# Minibinder design against an Enterobacterales prophage protein

The target was a prophage protein from Enterobacterales, possibly a single domain of it.

Target sequence: MKYTMKVYKNSPDYHTFLKARFDKSNSGQSFEWAGHRWAYEVTSFDDTGDYELLYRFDDNPYPEEVSVTTDDMTIRDYFAAKALGLCFAQYLNHAEAEGFQDGWRDGVAADAYQMADAMLRAREAS

The starting design was a minibinder of 66 residues in three helices.

Starting sequence: SKLEIGRLILEAEQEAIEAGVSASDILFFMTKALDLLEDASSEEDEEFVLEFIQGFLNSVEEKRNQ

Modelled complex:
């Protein structure tokens, strides 16, 4: 019995999912969508494409099989989150002068996590 | 334009930071907003990005009222 769902980026459901993610049903840990209460687990991919993985928050008899805790964010993710907006602002400044370059979103994400890794290394060395 | 939408994404992030929204929610918003912005190829696509930003800002405002 499956207690998870994949929402593919190329499906018609993706936009309704994104709208639901931050609507009034959002508790900070779960939200309502398509008649159930879900929690977001991870962005991943398979042969079909990129997808968001959700799990049933309200009726999951096997919580250990779904890697969700109230404190899922790693320190690495936290550092990347802190850097992401600044990295994007730099790309946006460049785009103002030169236009958006192909692959800019992947570049922003890579730069943010490279900064996070650098911060982790610096923290460990101190 | 994409430039204007990009500036709105950054403003929404700043509002969320000031309101005490979790780094996890901010990371989700930012990564999906940037994906949507890069993939946007029509005025309809850009309108959806604006709707996504507004939905997030509504959730930020609810956090402020907590």
């Amino acid at each position: 019995m499956k207690y998870t769902m994949k929402v593919y980026k190329n499906s018609p459901d993706y936009h309704t999912f994104l709208k639901a993610r931050f609507d009034k049903s959002n508790s900070g840990q779960s939200f309502e969508w398509a008649g159930h209460r879900w929690a977001y687990e991870v962005t991943s991919f398979d042969d079909t494409g990129d997808y968001e993985l959700l799990y049933r928050f309200d009726d999951n008899p096997y919580p250990e099989e779904v890697s969700v805790t109230t404190d899922d964010m790693t320190i690495r993710d936290y550092f990347a989150a802190k850097a992401l907006g600044l990295c994007f602002a730099q790309y946006l400044n460049h785009a103002e002068a030169e236009g958006f370059q192909d692959g800019w979103r992947d570049g922003v994400a890579a730069d943010a996590y490279q900064m996070a890794d650098a911060m982790l290394r610096a923290r460990e060395a101190s | 334009s994409k430039l204007e939408i990009g500036r709105l994404i950054l403003e929404a992030e700043q509002e969320a930071i000031e309101a005490g929204v979790s780094a996890s929610d901010i990371l989700f918003f930012m990564t999906k907003a940037l994906d949507l912005l890069e993939d946007a190829s029509s005025e309809e696509d850009e309108e959806f990005v604006l709707e996504f930003i507004q939905g997030f800002l509504n959730s930020v405002e609810e956090k402020r009222n907590q």

The target's site combined a patch around L18, R21 and F22, a helical stretch from A81 to E96, and the nearby F100, W104 and R105. All structures and outcomes here were computed, and none was measured in an experiment.

Each candidate was compared with the parent, the best design up to that point. Substitutions are always in the binder, and the partners named for them belong to the target.

## 1. D35Y/E38I/S59V

In helix 2, D35 formed salt bridges with K9 and R105, while E38 paired with R105 and hydrogen-bonded to the backbone of G103 and W104. S59, in helix 3, lay against F22.

The candidate was predicted to bind far worse. It could not be placed reliably on the target, so its contacts were unknown. Removing two acids beside the target's R105 may have been too costly.

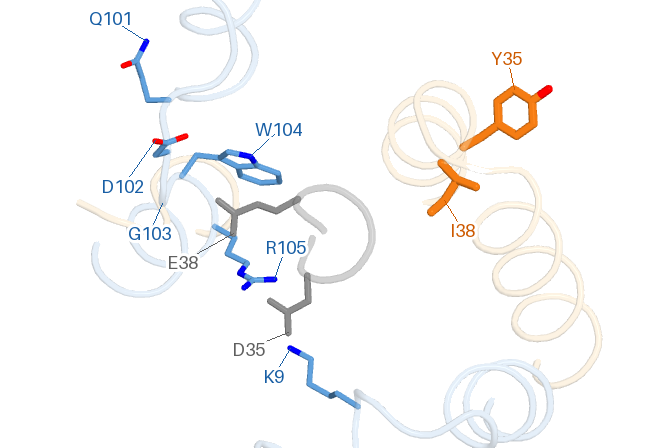
D35Y and E38I, overlaid on the parent's pose near target K9, W104 and R105, with old side chains gray, new ones orange and target residues blue. Throughout, dashed lines are the polar contacts of just the one model drawn; the discussion ignores those that don't recur across predictions.

## 2. L3V/E38Q/S59V

L3, in helix 1, touched A95, E96 and F100. E38 again lost its charge, and S59 again became valine beside F22.

This candidate ranked about level with the parent, which was retained. V3 traded F100 for L92, and V59 added N26. Q38 stayed against W104 and hydrogen-bonded to the R105 backbone, suggesting that a neutral polar residue could serve here. With S59V tolerated, the acid substitutions became the likelier problem in candidate 1.

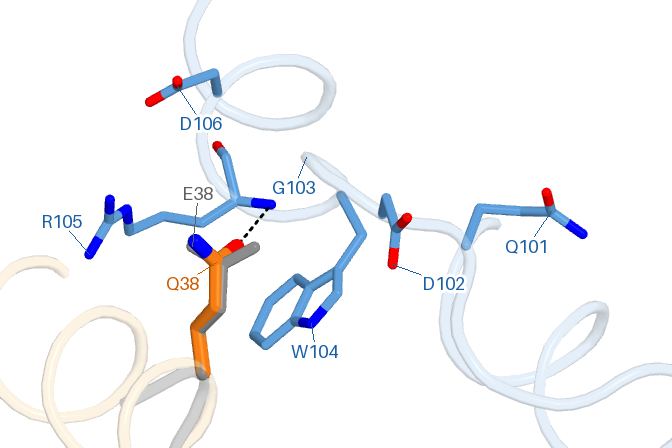
E38Q beside target G103, W104 and R105.

## 3. L3I/T31S/E62R

L3 rested on A95, E96 and F100. T31 in helix 2 only grazed L84, as E62 in helix 3 grazed K24.

The result was a better predicted binder and became the parent. I3 kept the old partners and added L92, while S31 remained marginal. R62 lay along K24 and hydrogen-bonded to the backbone of F22 and D23. Arginine's reach and ability to donate to backbone carbonyls plausibly suited this loop, though no substitution was tested alone.

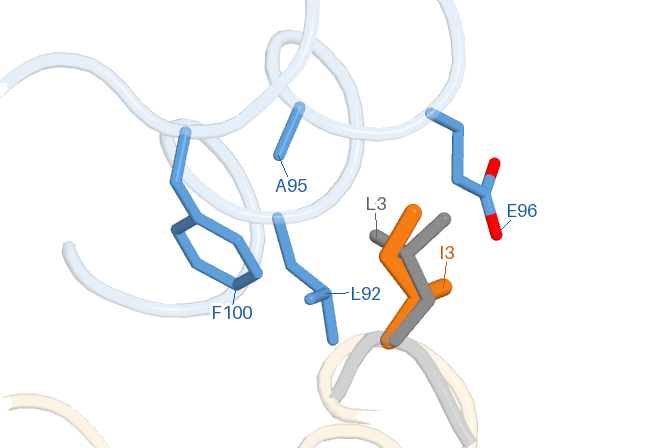
L3I among target L92, A95, E96 and F100.

## 4. E13N/M30L/V49A

E13 in helix 1 brushed A81 and G85, and M30 in helix 2 lay lightly against L84 and G85. V49 in helix 3 had no consistent partner.

Together, the substitutions were computed to be favorable and were carried forward. L30 settled against L84, while N13 and A49 stayed peripheral. The binder's I9 and L37 gained contact with F88, and its S31 formed a backbone hydrogen bond with R105. Closer nonpolar packing may have outweighed the polar contacts lost by binder D35 and E38.

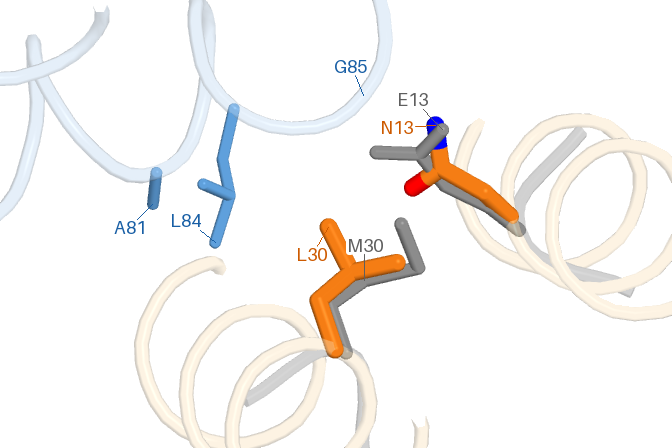
M30L and E13N near target A81, L84 and G85.

## 5. A23S/L30S/R62L

In helix 2, A23 sat against M73 and Y78, and L30 against L84. R62 bonded to the backbone of F22 and D23.

The candidate ranked far lower. Both serines kept their neighbors but brought hydroxyls to largely nonpolar surfaces. L62 still touched K24, yet its side chain could not donate hydrogen bonds. Either kind of change could have contributed.

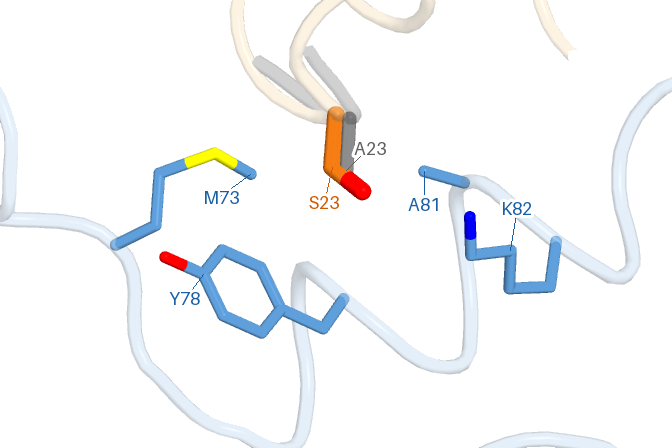
A23S beside target M73 and Y78.

## 6. L10Y/F28W/L34R

L10 in helix 1 covered G85, F88 and A89. In helix 2, F28 nestled among F17, L18, R21, F22 and Y40, and L34 met F88, W104 and R105.

Predicted binding was much worse. Y10 lost F88, W28 lost Y40, and R34 left both F88 and W104, keeping only R105, to whose backbone it hydrogen-bonded. Larger rings and a new charge probably fitted these hydrophobic surfaces poorly.

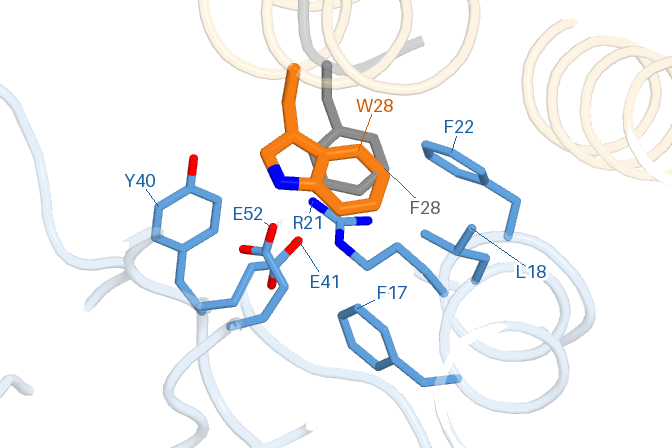
F28W among target F17, L18, R21, F22 and Y40.

## 7. I3L/S31T/R62E

These substitutions reversed those of candidate 3. I3 touched A95, E96 and F100, S31 had its backbone bond with R105, and R62 held the F22–K24 loop.

The reversal was predicted to be harmful. L3 kept the same partners, but T31 lost the R105 bond and E62 made no lasting contact. This pointed to positions 31 and 62 more than to position 3.

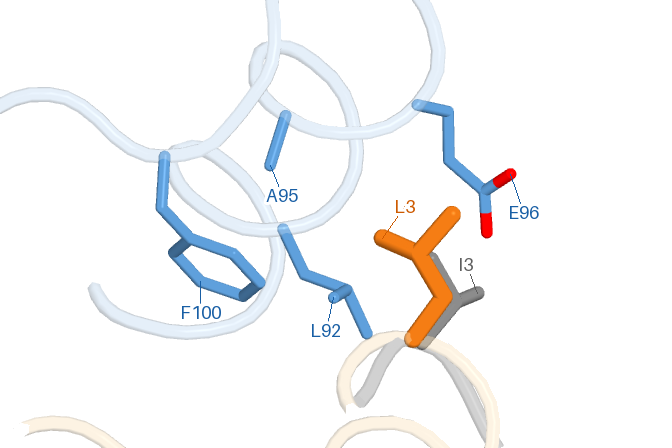
I3L near target A95, E96 and F100.

## 8. K2E/R7S/F52Y

In helix 1, K2 leaned on F100, and R7 lay along L92, hydrogen-bonded to N93 and paired with E96. F52 in helix 3 covered L18 and F22.

This was a far poorer predicted binder, and its pose shifted. E2 still met F100, S7 hardly reached L92, and Y52 had no stable partner. The added hydroxyl may have been unwelcome on a nonpolar patch, though the shift obscured individual effects.

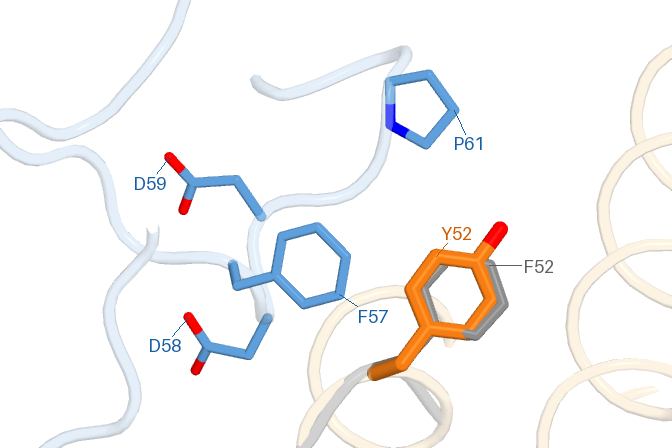
F52Y near target F57, D58, D59 and P61, with the parent overlaid on the candidate's pose.

## 9. L10K/F52D/S59N

L10 covered G85, F88 and A89, F52 lay on L18 and F22, and S59 also touched F22.

The set was computed to be strongly unfavorable. In a displaced pose, K10 met A89 and L92, D52 sat near the like-charged E41, and N59 bonded to the T43 backbone. Charging two hydrophobic contact residues likely undermined the original arrangement.

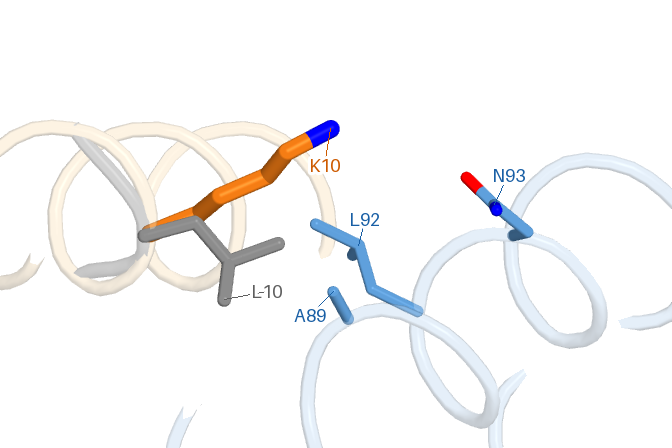
L10K near target A89, L92 and N93, with the parent overlaid on the candidate's pose.

## 10. I3L/L36F/F56L

I3 contacted A95, E96 and F100. L36 in helix 2 rested on L18, and F56 in helix 3 on F22.

The candidate was predicted to bind much worse. L3 kept its partners, but neither F36 nor L56 held a contact, and binder S59 and R62 lost interactions with F22. All three substitutions preserved hydrophobicity, so shape apparently mattered too.

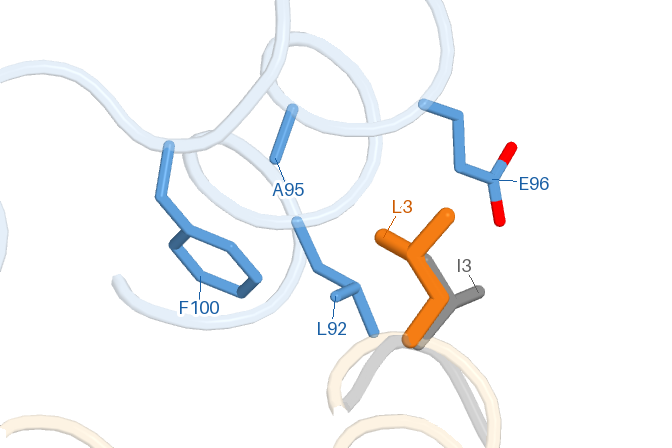
I3L near target A95, E96 and F100, with the parent overlaid on the candidate's pose.

## 11. I3V/L36M/R62Y

I3 lay against A95, E96 and F100, L36 touched L18, and R62 bonded to the backbone of F22 and D23.

The candidate ranked well below the parent. V3 touched only L92 and E96, M36 kept L18, and Y62 merely skimmed K24. Since valine at position 3 had been tolerated in candidate 2, the lost arginine bonds or the altered shape at position 36 seemed likelier causes.

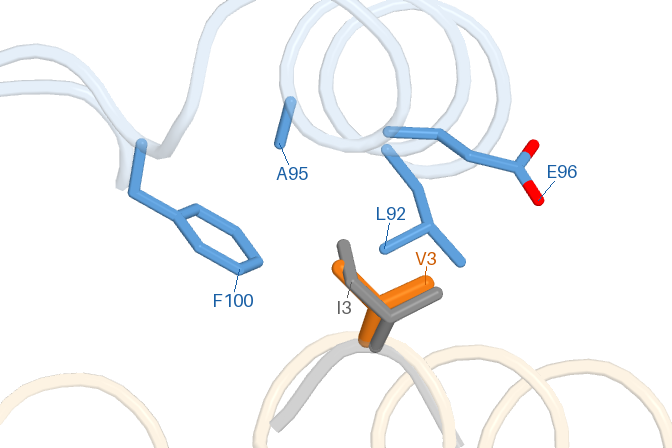
I3V near target L92, A95, E96 and F100.

## 12. S24F/I26L/S59F

In helix 2, S24 touched M73 and I26 just reached A81. S59 sat against F22.

These substitutions were predicted to be helpful, and the candidate became the parent. F24 spanned Y40, T70 and M73, F59 covered F22 and N26, and L26 remained marginal. The rings probably buried surface that the serines had left open. V59 had reached the same partners as F59 without an overall gain, so F24 may have mattered more.

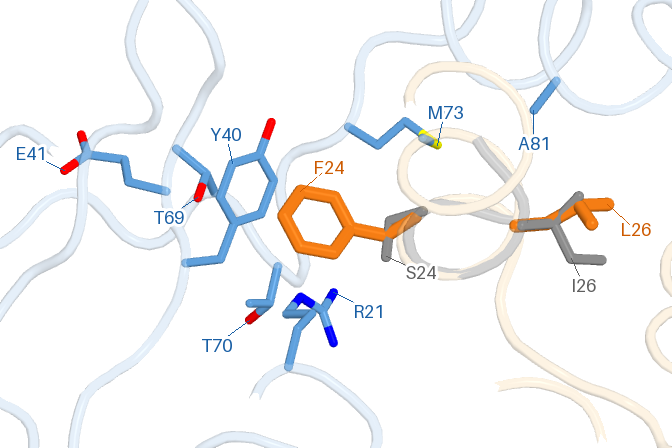
S24F and I26L near target Y40, T70, M73 and A81.

## 13. R7G/L10F/D25L

R7 engaged L92, N93 and E96, and L10 covered G85, F88, A89 and L92. D25 in helix 2 formed a salt bridge with R21 and touched F22.

A much poorer predicted binder resulted, in an altered pose. G7 scarcely met L92, F10 moved to L86 and A89, and L25 lay against Y62 and P63. Possible causes included the lost R21 pairing, a ring too bulky for position 10, and glycine destabilizing helix 1.

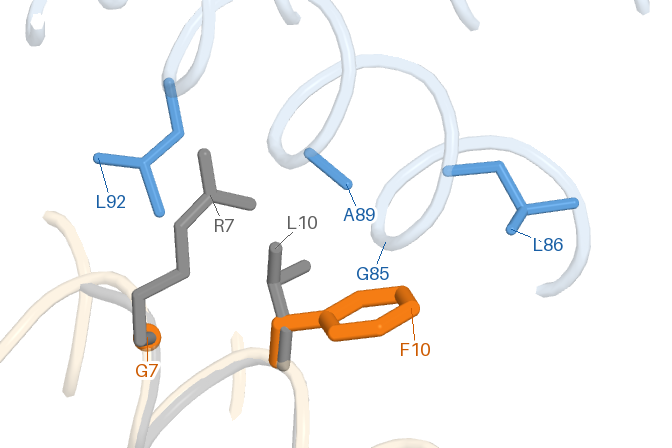
L10F and R7G near target G85, L86, A89 and L92, with the parent overlaid on the candidate's pose.

## 14. K2Y/R7N/F28Q

K2 leaned on F100, R7 engaged L92, N93 and E96, and F28 sat among F17, L18, R21, F22 and Y40.

The combination was predicted to be harmless but brought no gain, so the parent stayed. Y2 and N7 made only glancing contacts, and Q28 touched just E41. The binder's K32 gained F17 and a salt bridge with E41, which may have compensated. The contacts did not fully explain why so much could be given up.

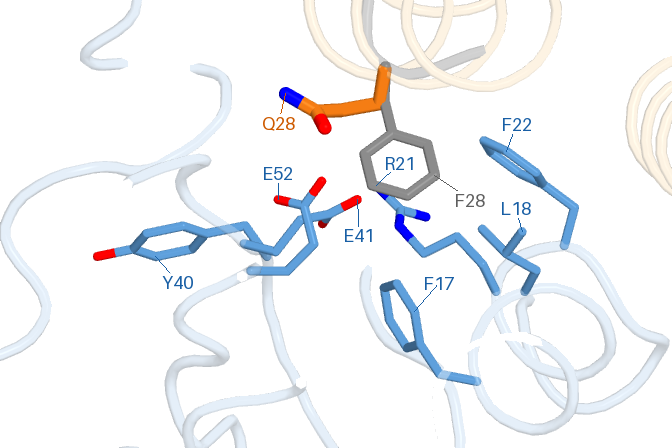
F28Q near target F17, F22, Y40 and E41.

## 15. R7K/L34M/I53V

R7 met L92, N93 and E96, and L34 lay on F88, W104 and R105. I53 in helix 3 had no regular partner.

This candidate ranked lower. K7 kept only the E96 salt bridge, M34 traded R105 for L84 and V108, and V53 stayed off the interface. The binder's S31 lost its backbone bond with R105. That loss, or looser packing within the binder around V53, may have contributed, but the contacts gave no clear answer.

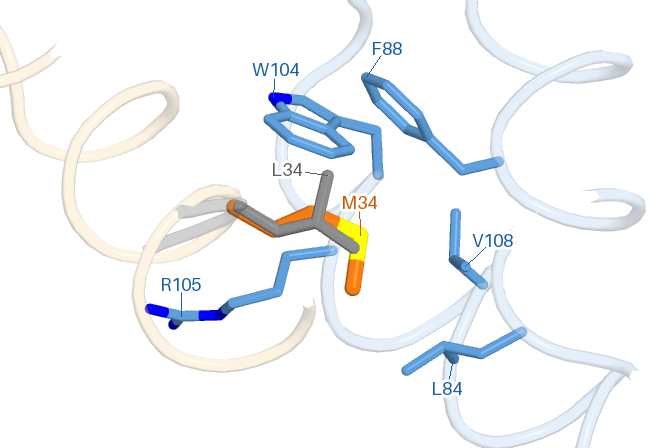
L34M among target L84, F88, W104, R105 and V108.

## 16. K32R/L37Y/G55I

In helix 2, K32 lay on L18, hydrogen-bonded to T43 and paired with E52, while L37 touched F88 and W104. G55 in helix 3 was barely in contact with F22.

The substitutions were computed to be highly unfavorable. R32 kept L18 and E52 but lost T43 and approached the positively charged R105. Y37 added F100, and I55 pressed against K19 and F22. Charge repulsion or crowding may have outweighed these new contacts.

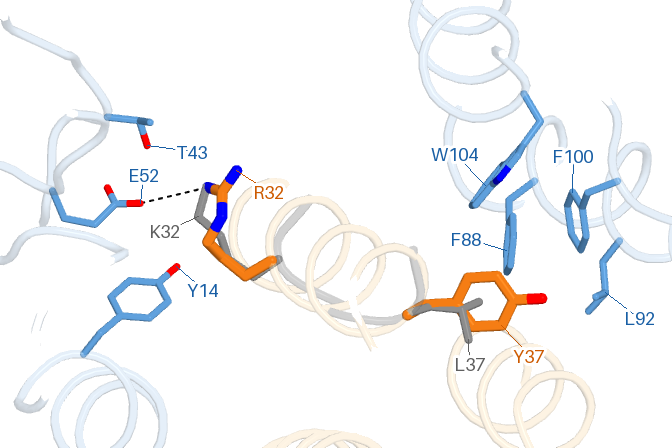
K32R and L37Y near target T43, E52, F88, F100 and W104.

## Final design

Candidate 12 was the best design, carrying L3I/E13N/S24F/I26L/M30L/T31S/V49A/S59F/E62R. It was predicted to bind far better than the start, with a confidently modelled interface.

Final sequence: SKIEIGRLILEANQEAIEAGVSAFDLLFFLSKALDLLEDASSEEDEEFALEFIQGFLNFVERKRNQ

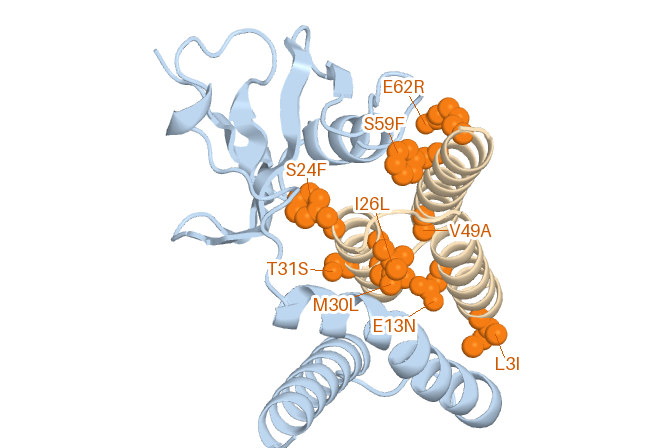
The final complex, with the target pale blue, the binder pale orange and side chains that differ from the start shown as orange spheres.

## What the predictions favor

The predictions favored close-fitting nonpolar side chains on two target surfaces. Binder L10, L30, L34 and L37 covered the region around target L84, F88 and W104, while binder L36, F52 and F56 covered target L18 and F22. Phenylalanines at binder positions 24 and 59 extended the packing, and I3 suited the edge at target F100.

Favored polar contacts ran from binder R62 to the target's F22–D23 backbone, D25 to R21, K32 to T43 and E52, and D35 to R105. Binder R7, F28 and E38 each had many contacts, yet each was replaced in a candidate with unchanged predicted binding.

The predictions argued against charges at binder positions 10, 34 and 52, rings at 10 and 36, replacing R62, and making both 35 and 38 hydrophobic. Because substitutions always came in groups, these preferences remained inferences.